User: How can a small helical binder grip a surface where greasy side chains lie among exposed backbone and charged groups? The target is an HNH domain-containing protein from Zhouia amylolytica, possibly just one domain of it.

Target sequence: MQPNNTNTYGNPWSLETRIAVWQKAKKIEGTNPNFVRLDAYGAVIEWKRFGKNSPNGTGWYIEHIVPISQGGTDSINNLHAVQWIPTESDEIEKVQEITRF

Starting binder, 69 residues: MLKKLYEEAKEEYREALKQVAKYYKEAVKGGPGAEEAAKKFYIYVFLAKVSARLVRILKRLIEEEEKRQ

Structure prediction before any mutation:
């Protein structure tokens, strides 16, 4: 199921929360950490692509570490950034298209 | 066996991130070659994602093998 990218009340994440979650994401040496970082799983995310779910992009959303369905809260300790991950077939097709000779 | 593959996957991930940083800087600088650098940036973003997934899978398999002992 696709993530809703909303808080426990079903509302969009505030800018303050988006900034706080972004600051938790790991930096990439040699880049500007205000614009590009690593998500919780080591995938590349871009600040400006929050909520962008394109298959081969750097879009990201805020995920609850403990899901809401299991009692997870909106505390910053329970939130991290995750790259939007397309299906494996979409990823394979994009790699083949990009690397085609 | 598994640990060697794990270390190799980690090195591939680190190398992919170096390329991500390289082409990101070239793309944001602009000028001739910026469009090509942006294309390469997304190629290495994808390769870094794949390598990171492989690292996690191998780490999990190593941990499972150690639990059986």

Expert: It has to cover nonpolar patches while giving any polar groups it buries a partner to replace water. The starting binder lays two helices against the target's strands and neighbouring loops. All structures and binding effects here are computed rather than measured, and could be mistaken.

User: Each round is compared with the best design so far, initially the starting binder. Is the Lys49→Val variant predicted to bind more strongly?

Expert: No, it appears to bind more weakly. From the binder's second helix, Lys49 hydrogen-bonds to target Gln83 and forms a salt bridge with Glu91. Valine only grazes target Ala43 and Gln83, and is probably too short to offer anything in place of those bonds.

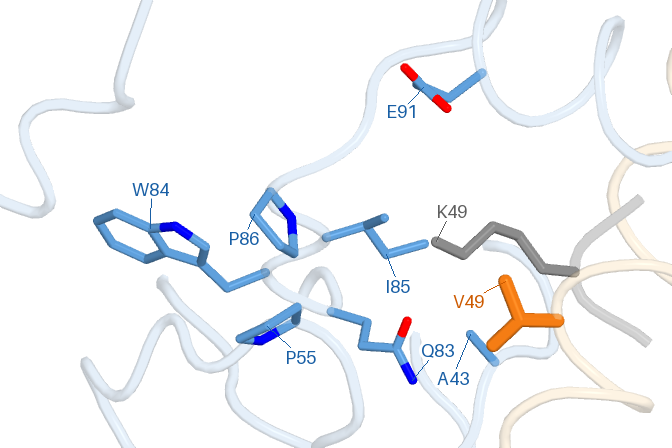
Lys49→Val near target Ala43, Gln83 and Glu91, with the old side chain gray, the new one orange and target residues blue. The close-ups each come from a single predicted structure, whose polar contacts are dashed; the text counts only contacts that most of the models share.

User: Is the target expected to be bound less tightly after Phe46→Tyr?

Expert: No, about equally tightly. Phe46, on the second helix, rests against target Glu91 and Val95, whereas tyrosine finds no lasting contact. That packing seems to contribute little, and phenylalanine stays.

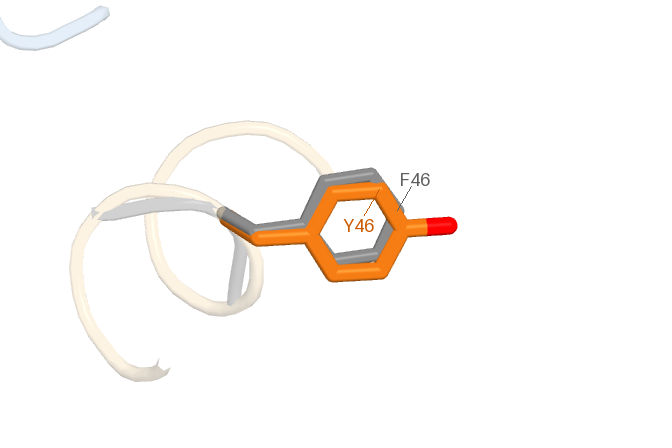
Phe46→Tyr, with no target residue close enough to draw.

User: With Ile43→Trp, does the modelled binder become less sticky toward the target?

Expert: No, it is about as sticky. Neither side chain at this second-helix position keeps in touch with the target, so the large ring adds no steady packing and is not kept.

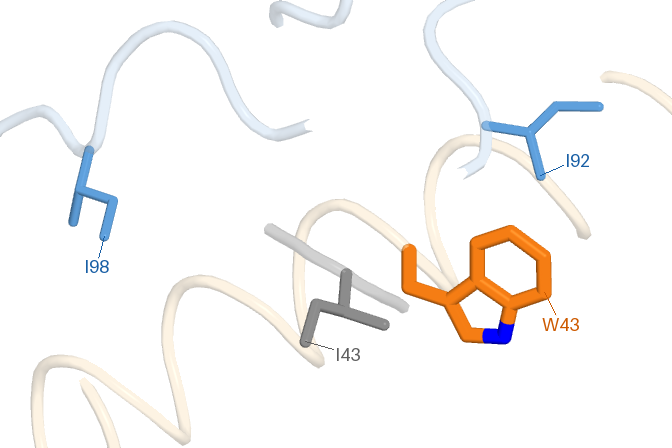
Ile43→Trp with target Ile92 and Ile98.

User: Is the Phe41→Arg variant predicted to bind more strongly?

Expert: No, far more weakly. The binder's Phe41, on the second helix, lies against target Glu46 and Thr58, and with arginine no reliable bound arrangement emerges. A nearby glutamate might seem to invite a positive charge, but the flat, nonpolar ring apparently matters more.

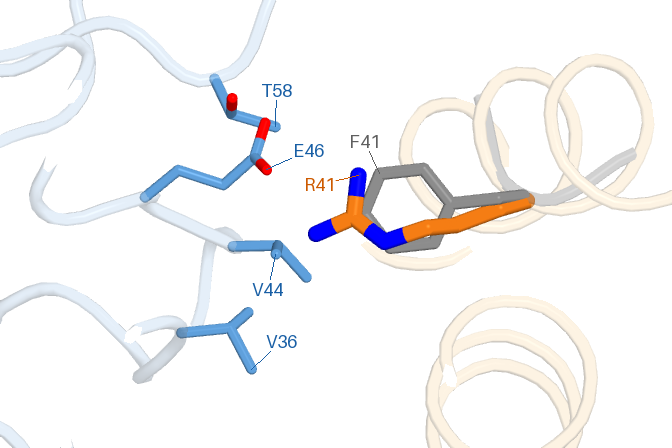
Phe41→Arg laid onto the earlier pose, with target Val36, Val44, Glu46 and Thr58.

User: Do the predictions show looser binding after Ala52→Leu?

Expert: No, it is much the same. Ala52, on the second helix, only brushes target Tyr41 and Gly42. Leucine packs against Gly42 and Ala43, while the binder shifts and its Lys25 settles against target Gly30. The added contacts bring no net gain, so alanine stays.

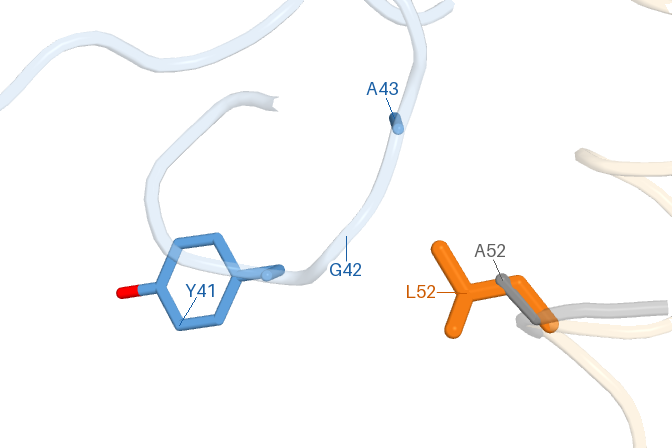
Ala52→Leu with target Tyr41, Gly42 and Ala43.

User: Does Ala21→His make the binder less sticky in the predictions?

Expert: Yes, much less sticky. Ala21, on the first helix, sits just against the target stretch from Ile28 to Thr31. With histidine, the binder has no dependable placement. A likely reason is that a methyl group fits this close approach and a polar ring does not.

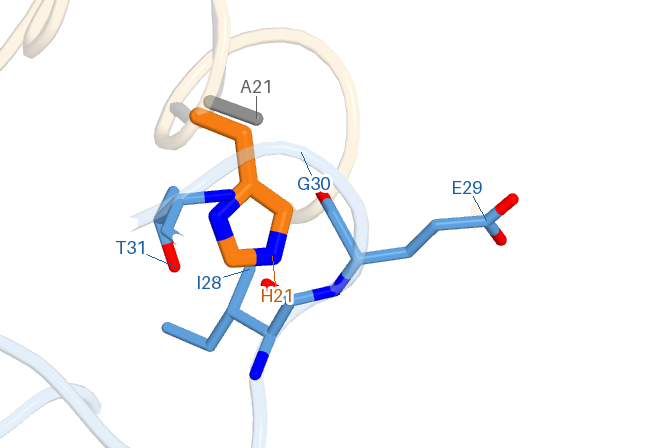
Ala21→His laid onto the earlier pose, with target Ile28, Glu29, Gly30 and Thr31.

User: Is stronger binding predicted for Leu17→Asn?

Expert: No, it appears weaker. Leu17, on the first helix, meets Leu38 on a target strand. The asparagine variant adopts a different pose, with the new residue against target Gly42 and Ala43. An amide is plausibly a poor partner for the greasy patch that leucine covers.

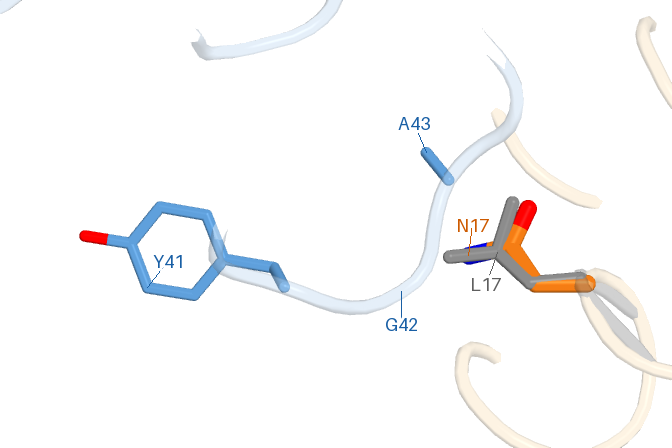
Leu17→Asn with target Tyr41, Gly42 and Ala43.

User: Is the target expected to be held less tightly after Arg56→Glu?

Expert: Yes, less tightly. Arg56, on the second helix, lies against target Tyr41 and hydrogen-bonds to its backbone. Glutamate keeps neither interaction. Being shorter and negative, it probably suits the aromatic ring and backbone carbonyl less well.

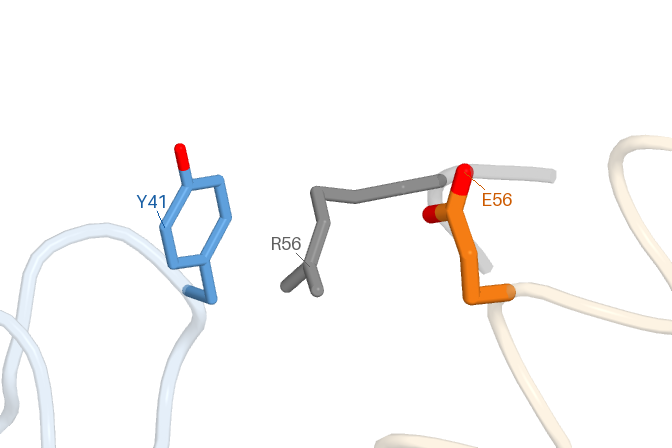
Arg56→Glu beside target Tyr41.

User: With Lys25→Gln, does predicted stickiness fall?

Expert: No, it holds about level. Lys25, on the first helix, hardly reaches target Gly30, whereas glutamine hydrogen-bonds to that residue's backbone. Binder Ala21 also packs against Gly30, but binder Phe41 loses its packing on target Glu46. These changes may cancel, and lysine stays.

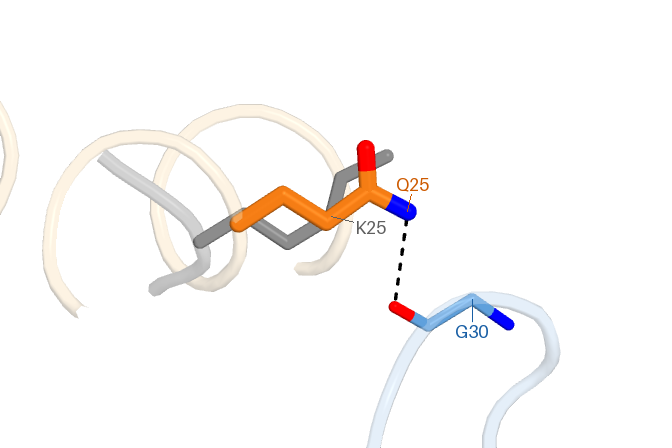
Lys25→Gln beside target Gly30.

User: Is the Tyr24→Trp variant predicted to bind more strongly?

Expert: Yes, it appears to bind more strongly. Tyr24, on the first helix, packs against target Thr31 and Val36. Tryptophan keeps both and extends to the target's loop residues Asn32 and Phe35. Its broader ring system likely shields more of this surface from water. This variant becomes the best design so far.

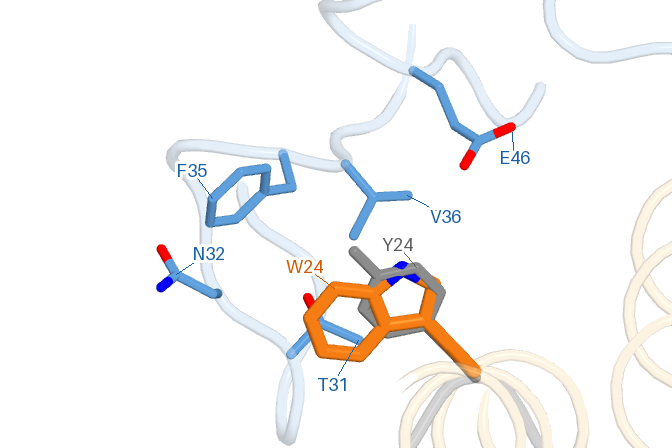
Tyr24→Trp with target Thr31, Asn32, Phe35, Val36 and Glu46.

User: Is looser binding expected after Tyr6→Arg?

Expert: No, it looks about equally tight. This position lies early in the first helix, and neither residue makes steady contact with the target. The added charge has no evident partner there, and tyrosine stays.

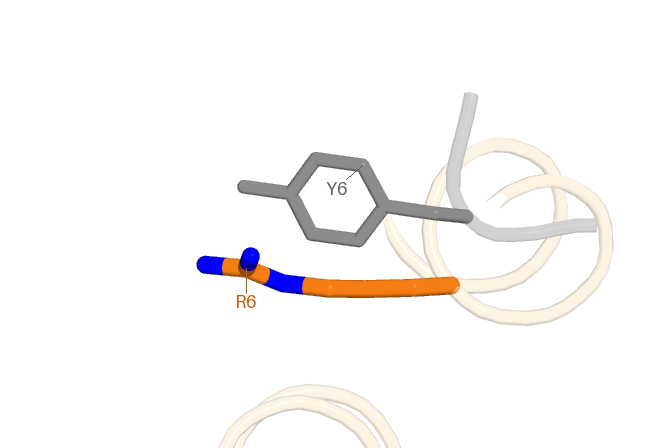
Tyr6→Arg, with no target residue close enough to draw.

User: Does Leu17→Ile leave the modelled binder less sticky?

Expert: No, about as sticky. Leucine's packing on target Leu38 gives way to light touches on Ile28, Leu38 and Val44. Taken with the asparagine result, this suggests that nonpolar character matters more here than exact shape. Leucine is retained.

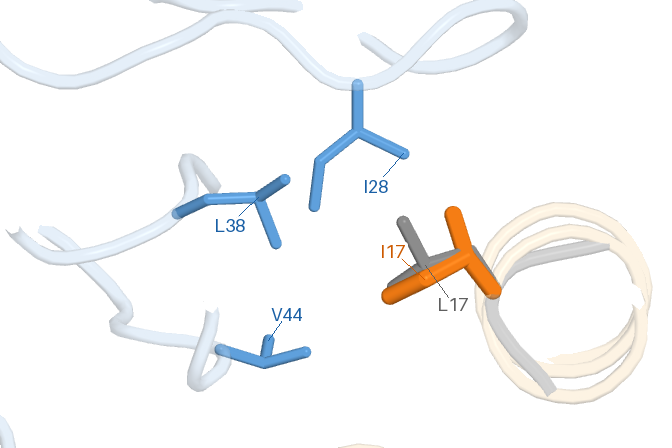
Leu17→Ile with target Ile28, Leu38 and Val44.

User: Is the Trp24→Ser variant predicted to bind more strongly?

Expert: No, far more weakly. Small, polar serine loses tryptophan's packing on target Thr31, Asn32, Phe35 and Val36 and gains nothing steady. The order of serine, tyrosine and tryptophan suggests that this patch rewards broad aromatic coverage.

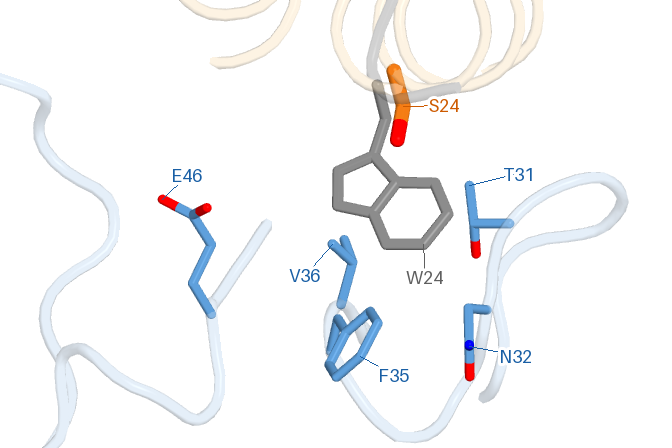
Trp24→Ser with target Thr31, Asn32, Phe35, Val36 and Glu46.

User: Do the predictions show a looser hold after Arg56→Lys?

Expert: No, a similar one. In the best design so far, Arg56 packs against target Tyr41 without the earlier hydrogen bond, and lysine does likewise. Since glutamate fares worse, a long, positive side chain seems to be what suits this spot. Arginine stays.

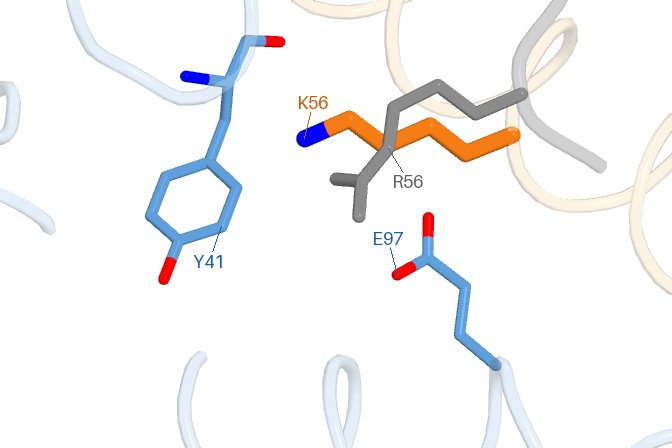
Arg56→Lys with target Tyr41 and Glu97.

User: With Lys49→Trp, does the binder become less sticky in the predictions?

Expert: No, it is roughly as sticky. Lys49 now packs against and hydrogen-bonds to target Gln83, while tryptophan instead leans on the target's loop residue Ile85. Charge therefore seems dispensable if the side chain reaches far enough to make another contact, as valine scarcely does. Lysine stays.

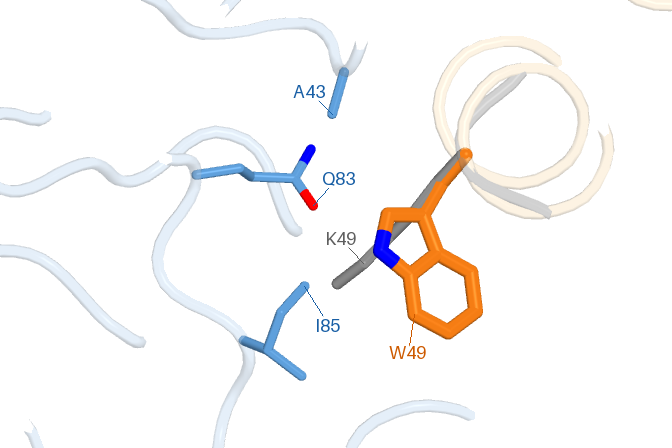
Lys49→Trp with target Ala43, Gln83 and Ile85.

User: Is the Val45→Ala variant predicted to bind more strongly?

Expert: Yes, it appears to bind more strongly. Val45, on the second helix, packs against target Val44 and Thr58, and alanine keeps only Val44. Its neighbours gain, however: binder Phe41 adds packing on target Val36 and Val44, and binder Tyr42 on target Glu46. Removing bulk may let the helix seat its rings more snugly. This variant, which also carries Trp24, becomes the best design so far.

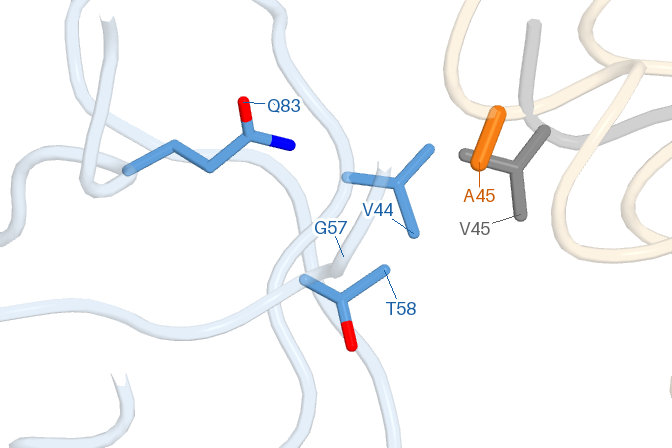
Val45→Ala with target Val44, Gly57, Thr58 and Gln83.

User: Is the target expected to be bound less tightly after Phe41→Val?

Expert: Yes, far less tightly. The binder's Phe41 spans target Val36, Val44, Glu46 and Thr58, and valine holds none of them. The pose shifts and binder Phe46 meets target Glu91, without making up the loss. With arginine also faring badly, neither length nor greasiness alone seems to replace the ring.

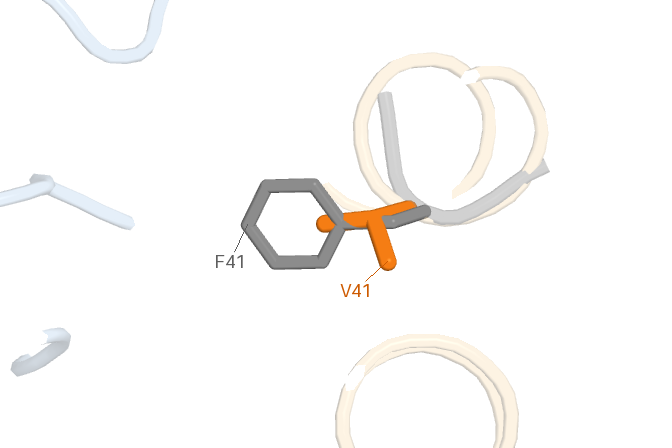
Phe41→Val, with no target residue close enough to draw.

User: Which design comes out best overall?

Expert: The one carrying Tyr24→Trp and Val45→Ala. It is predicted to bind far more strongly than the starting binder, and its interface is modelled with confidence.

Final binder: MLKKLYEEAKEEYREALKQVAKYWKEAVKGGPGAEEAAKKFYIYAFLAKVSARLVRILKRLIEEEEKRQ

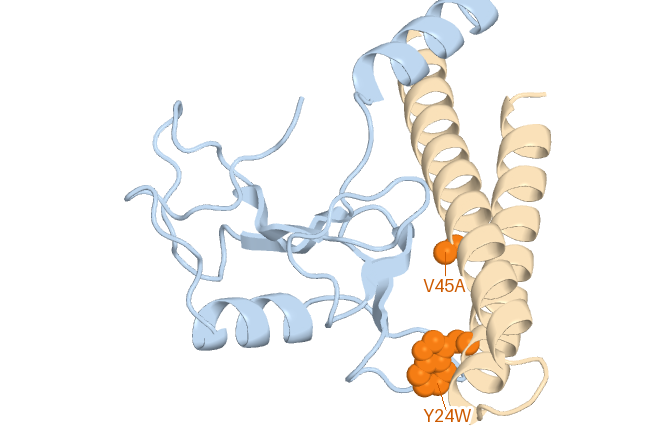
The whole final complex, with the target pale blue, the binder pale orange and the side chains that differ from the start as orange spheres.

User: What does this target want from a binder?

Expert: The predictions favor large aromatic rings with small neighbours. Binder Trp24 covers target Thr31, Asn32, Phe35 and Val36, while binder Phe41 covers target Val36, Val44, Glu46 and Thr58. Alanine suits binder positions 21 and 45, where the helices approach target Gly30 and Val44.

Around this core, they favor a nonpolar residue at binder position 17 near target Leu38, a far-reaching side chain at 49 near target Gln83 or Ile85, and arginine or lysine at 56 against target Tyr41. The final model also has hydrogen bonds from binder Tyr13 to the target's Gly42 backbone and from binder Tyr42 to target Glu46, plus a salt bridge from binder Arg53 to target Glu91, though no substitution tests these.

The predictions argue against giving up the rings at binder positions 24 and 41, crowding 21, making 17 polar, shortening 49 or placing a negative charge at 56. An extra contact alone is not enough to improve predicted binding, and substitutions at 6 and 43, which have no steady target partner, make little difference.